The target was a DUF6457 domain-containing protein from Actinomycetes.

Target sequence: MTPDAPDPNPNRNPNPPAPADLDAWVAEIAAELGLDPADVPVGDILDLTRRVAHGVARPAGPVTAFMVGLAVGRGTATGTASEVADRIGTRANG

Starting minibinder sequence: SPSEEDWKEIKKIVAQIEALIAELIKIKKKIVKNGGKRDKKIIKKILKIIIKIDKKLEKLEELSDDDDVQFTIKSTIIFKFILGLYLGSVEKNN

Computed backbone of the complex, before any changes:
Amino acid sequence: MTPDAPDPNPNRNPNPPAPADLDAWVAEIAAELGLDPADVPVGDILDLTRRVAHGVARPAGPVTAFMVGLAVGRGTATGTASEVADRIGTRANG
Amino acid sequence: SPSEEDWKEIKKIVAQIEALIAELIKIKKKIVKNGGKRDKKIIKKILKIIIKIDKKLEKLEELSDDDDVQFTIKSTIIFKFILGLYLGSVEKNN
């Protein structure tokens, strides 16, 4: 009676990752919060989170994303969001 | 592949994360309506909600590597960056 359906949606994109879907979602959320989506470097923030999680501790990755945003928004960090993210990610991995 | 019971738990956790994100958006809208005044209680509330979201993301990651789960994890990380950016910019202009 219970079907085994490991792929329950044949209309779903079966193979590739969905970075375009993420970009569309980011634009929607940025607009809702009154921010320019061009100020949100999606790839660099995800890379930062991965590098911090592996280089420091897994729970530190997502917290770092919030803190980078806060520092950039305050103007207390040197450089763009991408530059700040890269600098912190490099320190996490050495 | 996830069982039917696992898929029910995944859907529940995703809905809980979405509700917490909606709560954060409501807090942002209240900040805007009240002339941008920020106090430590508002920031503390935001941080508590972020911590709740992070705990739910950890559970979600344990349950599945599915593309929809990965999308939720990535979008939530980017949302935390966006929220930080917004909060920092409000403090700077206040």
């Amino acid at each position: 009676m219970t079907p085994d359906a490991p792929d329950p949606n044949p209309n779903r994109n079966p193979n590739p990752p969905a970075p375009a879907d993420l970009d569309a979602w980011v634009a929607e959320i940025a607009a809702e919060l009154g921010l320019d989506p061009a100020d949100v470097p999606v790839g660099d923030i995800l890379d930062l989170t991965r590098r911090v999680a592996h280089g420091v501790a897994r729970p530190a990755g997502p917290v770092t994303a919030f803190m980078v945003g806060l520092a950039v928004g305050r103007g207390t960090a040197t450089g763009t969001a991408s530059e700040v993210a890269d600098r912190i990610g490099t320190r996490a991995n050495g | 592949s996830p069982s039917e019971e696992d898929w029910k738990e995944i859907k529940k956790i995703v809905a809980q994360i979405e509700a917490l994100i909606a709560e954060l958006i409501k807090i942002k809208k209240k900040i805007v309506k009240n002339g941008g005044k920020r106090d430590k209680k508002i920031i503390k509330k935001i941080l508590k909600i972020i911590i709740k979201i992070d705990k739910k993301l950890e559970k979600l990651e344990e349950l599945s590597d599915d593309d929809d789960v990965q999308f939720t994890i990535k979008s939530t990380i980017i949302f935390k960056f966006i929220l930080g950016l917004y909060l920092g910019s409000v403090e700077k202009n206040n």

All structures and binding outcomes described here were computed, not measured.

Mutating binder leucine 47 to isoleucine, in helix 2, was predicted to be neutral. Leu47 had rested against target Phe66, whereas isoleucine only grazed target Val63, and binder Glu91 gained packing against target Arg74. The leucine contact appeared dispensable, and the starting design remained the current lead.

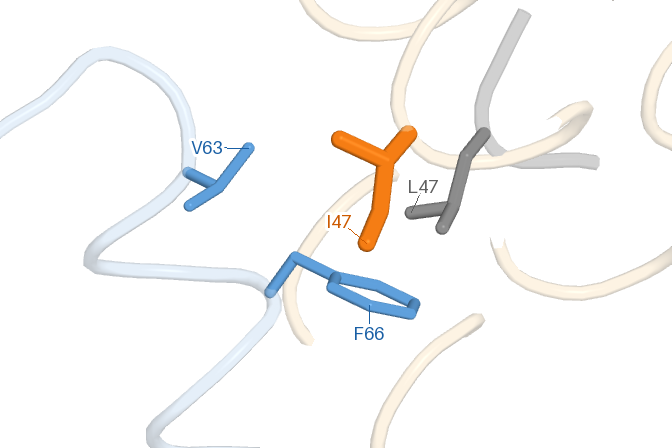
Leucine 47 to isoleucine, with the old side chain in gray, the new one in orange, and target Val63 and Phe66 in blue. In every panel, a dashed line is a polar contact in that particular model; the description keeps to bonds found in a majority of the models.

The helix 2 mutant aspartate 54 to alanine ranked level with the current lead and was not kept. Aspartate had brushed target Pro62 and Val63; alanine packed against target Pro59 and Pro62, and binder Ile50 reached Val63. Losses elsewhere may have offset this: binder Phe71 left target Asp21, and binder Phe79 left target Trp25 and Ile29.

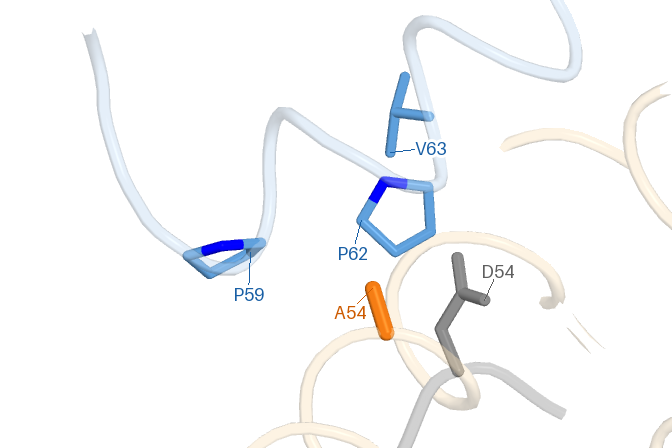
Aspartate 54 to alanine, beside target Pro59, Pro62 and Val63.

Changing tryptophan 7 to leucine, in helix 1, was predicted to improve binding, and this mutant became the current lead. Neither residue touched the target consistently. However, binder Leu57 and Ile77 gained contact with target Pro62, and binder Glu91 packed against target Arg74. The effect was presumably indirect, perhaps through how the binder's helices settled together.

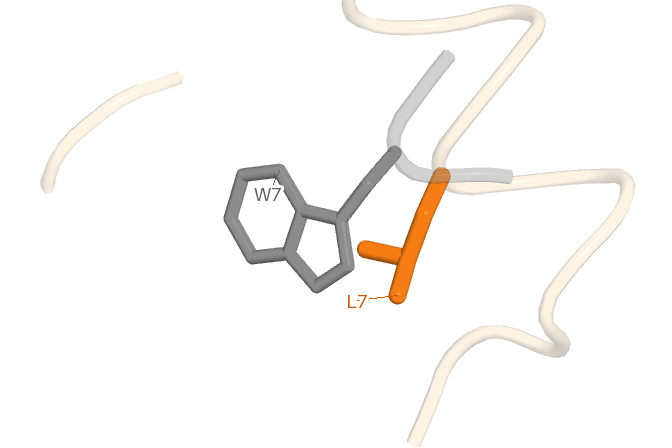
Tryptophan 7 to leucine, with no target residue near enough to draw.

The modelled interface deteriorated with serine 89 to lysine, in helix 3, so serine stayed. Both residues made a backbone hydrogen bond to target Gly73, and lysine added packing against target Leu35 and Gly73. These contacts did not explain the decline.

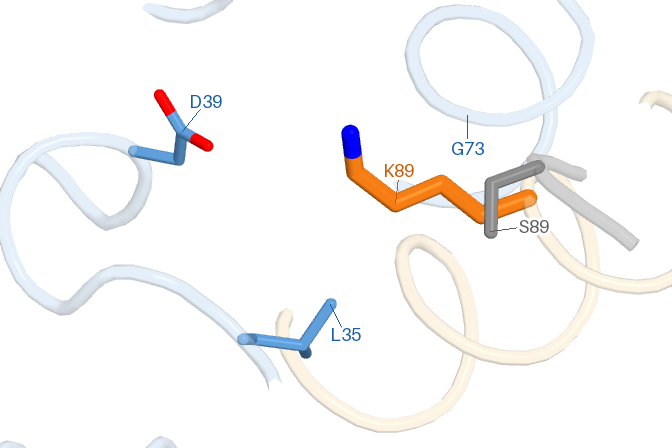
Serine 89 to lysine, with target Leu35, Asp39 and Gly73.

Phenylalanine 81 to aspartate, in helix 3, was predicted to be strongly deleterious and was discarded. The ring had occupied a nonpolar pocket formed by target Val40, Pro41, Ile45, Val68, Gly69 and Ala81. The mutant could not be placed reliably on the target, so its contacts were unknown. A short, charged side chain would probably leave this pocket unfilled and be costly to strip of water.

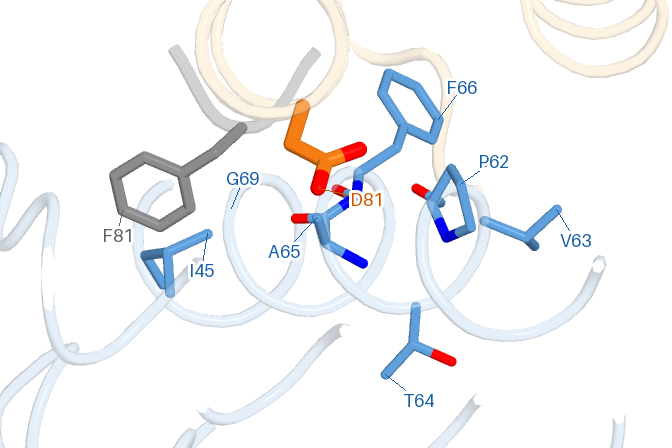
Phenylalanine 81 to aspartate, overlaid on the earlier design's pose, with target residues including Ile45, Ala65, Phe66 and Gly69.

The mutant leucine 83 to glutamine, also in helix 3, ranked far worse and was dropped. In the current lead, leucine lay against target Phe66; glutamine made only glancing contact with that ring and target Leu33. Its polar amide was probably a poor substitute for hydrocarbon on this oily surface.

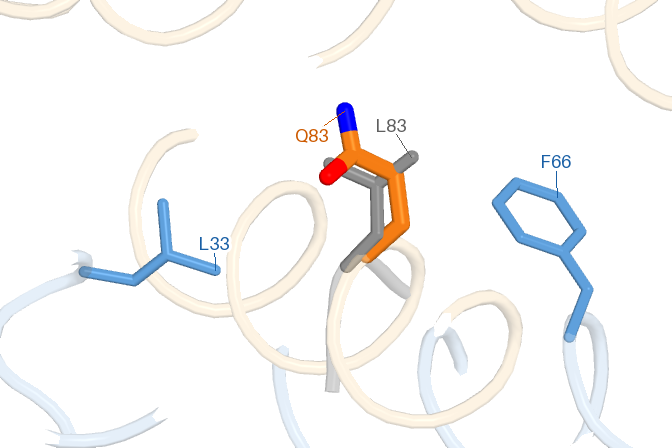
Leucine 83 to glutamine, near target Leu33 and Phe66.

In helix 1, lysine 28 to methionine left predicted binding about the same and was not adopted. Methionine preserved packing against target Leu33 but could not donate lysine's hydrogen bond to the backbone of target Glu32. Binder Lys29 picked up contact with Glu32, while binder Ile50 and Leu57 lost target Phe66 and Pro62, respectively. The hydrogen bond did not seem essential.

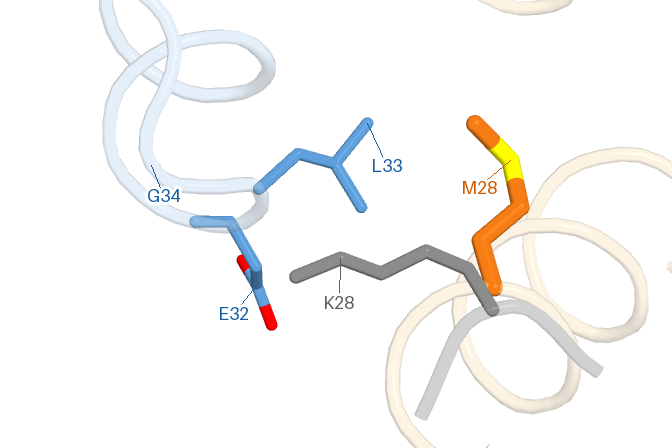
Lysine 28 to methionine, alongside target Glu32, Leu33 and Gly34.

Shortening glutamate 91 to aspartate, in helix 3, was predicted to be neutral, and the current lead stood. Glutamate had packed against target Arg74 and formed a salt bridge with it, whereas aspartate scarcely reached it. The ion pair apparently contributed little, as is common where water competes for both charges.

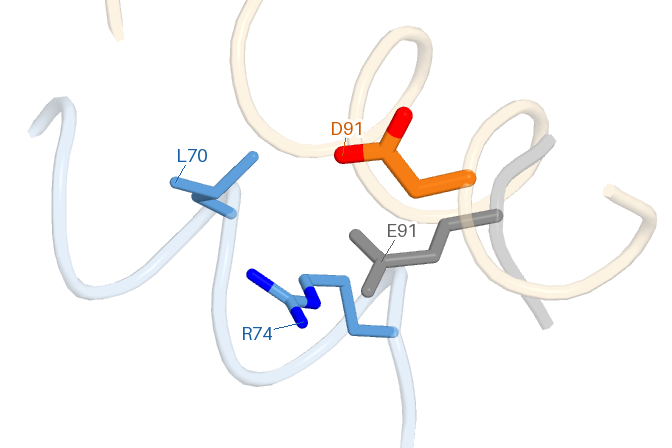
Glutamate 91 to aspartate, with target Leu70 and Arg74.

Aspartate 68 to glycine, early in helix 3, was predicted to impair binding and was rejected. Neither residue had a persistent target contact, but binder Leu57 and Ile77 both lost target Pro62. Glycine's flexibility may have loosened the helix and disturbed packing farther along.

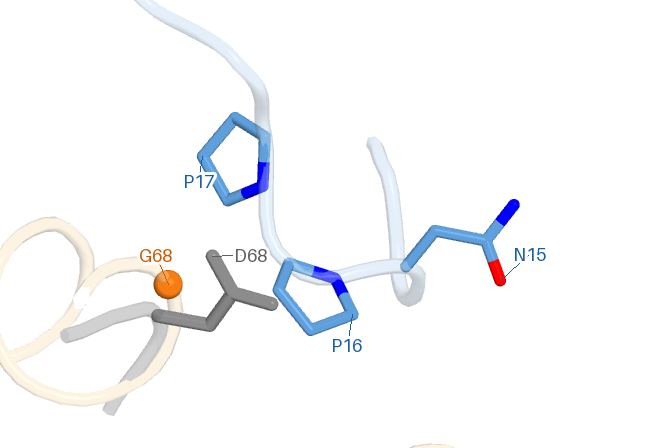
Aspartate 68 to glycine, near target Asn15, Pro16 and Pro17.

With arginine 38 to methionine, in a binder loop, the modelled interface improved. Arginine had lacked a stable target partner, while methionine lay against target Leu70, a plausible hydrophobic match. Binder Glu18 also gained target Asn11, and binder Ile21 gained target Asn9 and Pro10. Meanwhile, binder Leu57 and Ile77 lost target Pro62, and binder Leu87 lost target Phe66, so these contacts were apparently expendable. This mutant, carrying Leu7 and Met38, became the current lead.

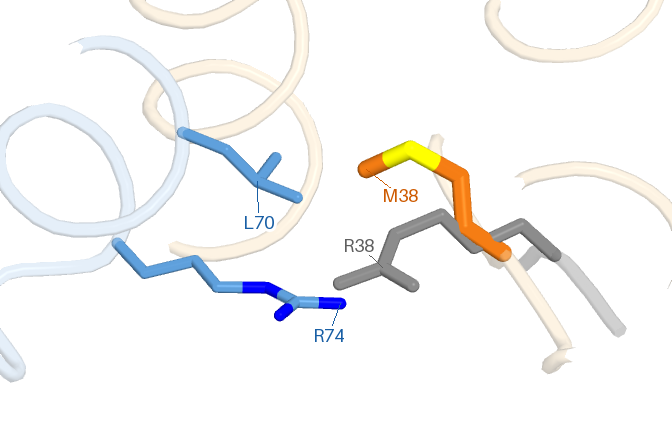
Arginine 38 to methionine, with the old binder overlaid on the new pose beside target Leu70 and Arg74.

Trimming phenylalanine 71 to alanine, in helix 3, hardly moved the ranking, and phenylalanine was retained. The ring had covered target Pro16, Pro17 and Leu22; alanine met target Ala18 instead. Binder Ser75 gained target Pro19, while binder Glu18 and Ile21 lost their contacts with target Asn9, Pro10 and Asn11. This aromatic side chain seemed much less important than binder Phe81.

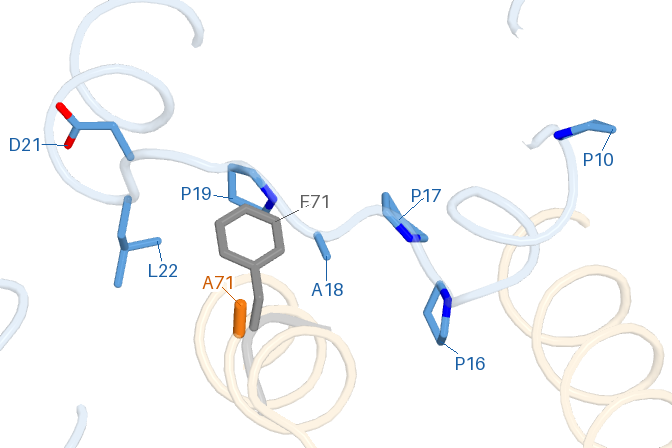
Phenylalanine 71 to alanine, with target residues including Pro16, Pro17, Ala18 and Leu22.

The helix 3 mutant isoleucine 82 to leucine ranked worse and was set aside. Leucine kept isoleucine's contacts with target Ile29 and Val40 and added target Leu35. Elsewhere, binder Glu18, Ile21 and Ile25 lost target Asn11, Asn9 and Asp7, respectively. The different branching may have shifted the binder's seating, although similar losses had been tolerated in the preceding mutant.

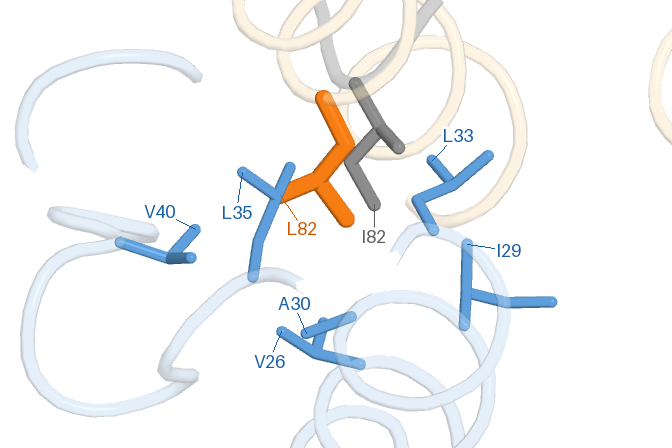
Isoleucine 82 to leucine, among target residues including Ile29, Leu35 and Val40.

Lysine 80 to isoleucine, in helix 3, was predicted to be beneficial and joined Leu7 and Met38 in the current lead. Lysine had packed against target Pro62 alone, while isoleucine also reached target Phe66. An uncharged, branched side chain probably suited these two rings better. Binder Ile51 gained target Pro59, and binder Asp54 gained packing and a salt bridge with target Arg58, though binder Ile21 lost target Asn9 and Pro10.

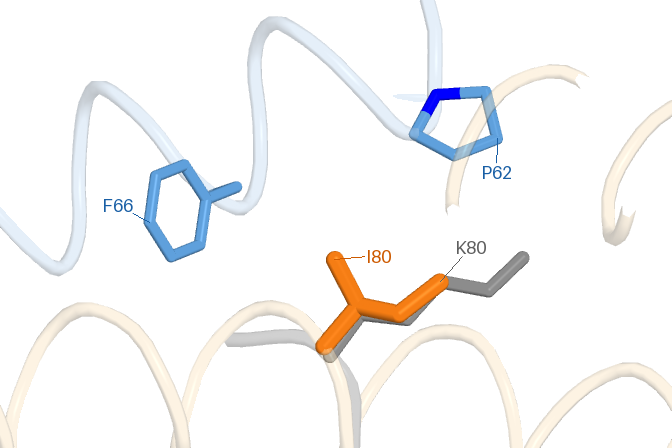
Lysine 80 to isoleucine, beside target Pro62 and Phe66.

Predicted binding was essentially unchanged by glutamate 18 to aspartate, in helix 1, which was not kept. Glutamate had only skimmed target Asn9 and Pro10, and the shorter aspartate held no lasting contact. There was apparently little to lose.

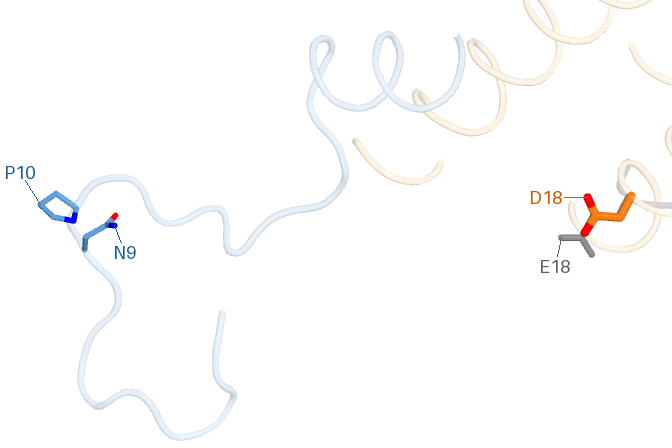
Glutamate 18 to aspartate, near target Asn9 and Pro10.

Mutating glutamate 18 to glutamine was also predicted to be neutral, leaving the current lead in place. Glutamine traded the faint contacts with target Asn9 and Pro10 for one with target Asn11, and binder Phe71 lost target Pro17. Together, the two mutants suggested that neither glutamate's length nor its charge mattered much here.

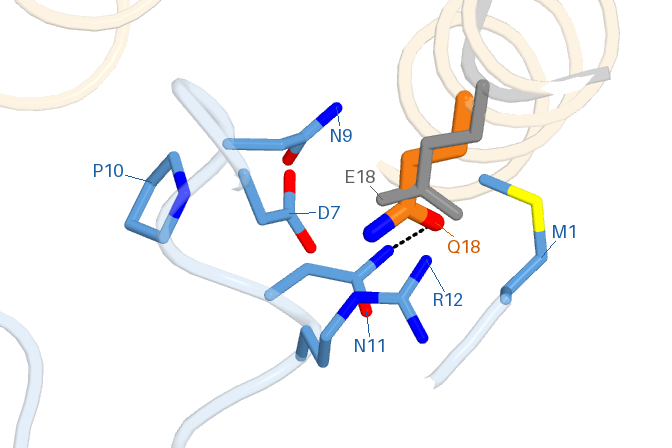
Glutamate 18 to glutamine, with target residues including Asn9, Pro10 and Asn11.

Serine 75 to alanine, in helix 3, ranked alongside the current lead and was not carried forward. Both small side chains sat against target Trp25, suggesting that the hydroxyl was unnecessary.

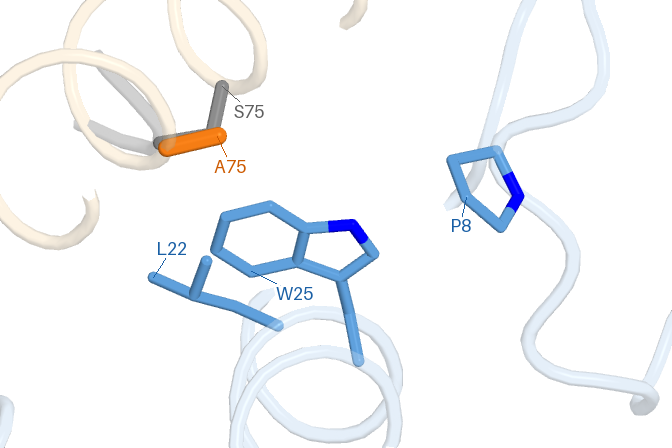
Serine 75 to alanine, with target Pro8, Leu22 and Trp25.

The best design overall combined tryptophan 7 to leucine, arginine 38 to methionine and lysine 80 to isoleucine. It ranked far better than the start, and its interface was predicted with confidence.

Final minibinder sequence: SPSEEDLKEIKKIVAQIEALIAELIKIKKKIVKNGGKMDKKIIKKILKIIIKIDKKLEKLEELSDDDDVQFTIKSTIIFIFILGLYLGSVEKNN

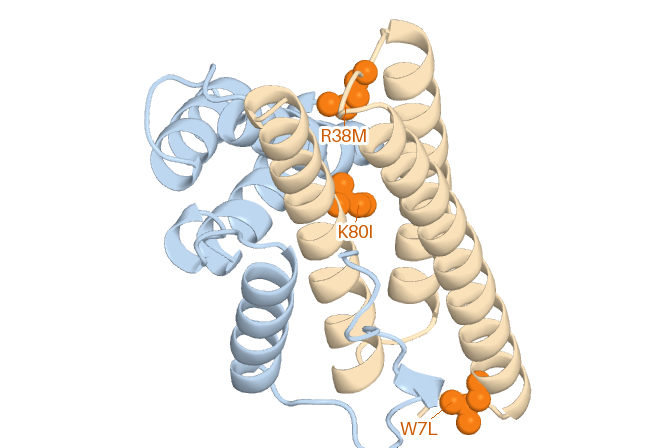
The final complex, with the target in pale blue, the binder in pale orange and side chains differing from the start as orange spheres.

Against this target, the predictions favored a largely hydrophobic face on binder helix 3. Its clearest preferences were phenylalanine at 81 for the pocket around target Ile45 and Val68, leucine at 83 against target Phe66, isoleucine at 80 across target Pro62 and Phe66, and isoleucine over leucine at 82. Binder Ile77, Ile78 and Leu85, with nonpolar residues of helix 2, extended the modelled interface, though most of these were never varied. Elsewhere, the predictions favored methionine at binder position 38 beside target Leu70, and leucine over tryptophan at binder position 7, away from the interface.

Binder positions 18, 28, 47, 54, 71, 75 and 91 tolerated the substitutions tried, although Asp54 was tested before its salt bridge appeared. The predictions favored avoiding charged or polar side chains at binder positions 80, 81 and 83, glycine at 68, and lysine in place of the small serine at 89.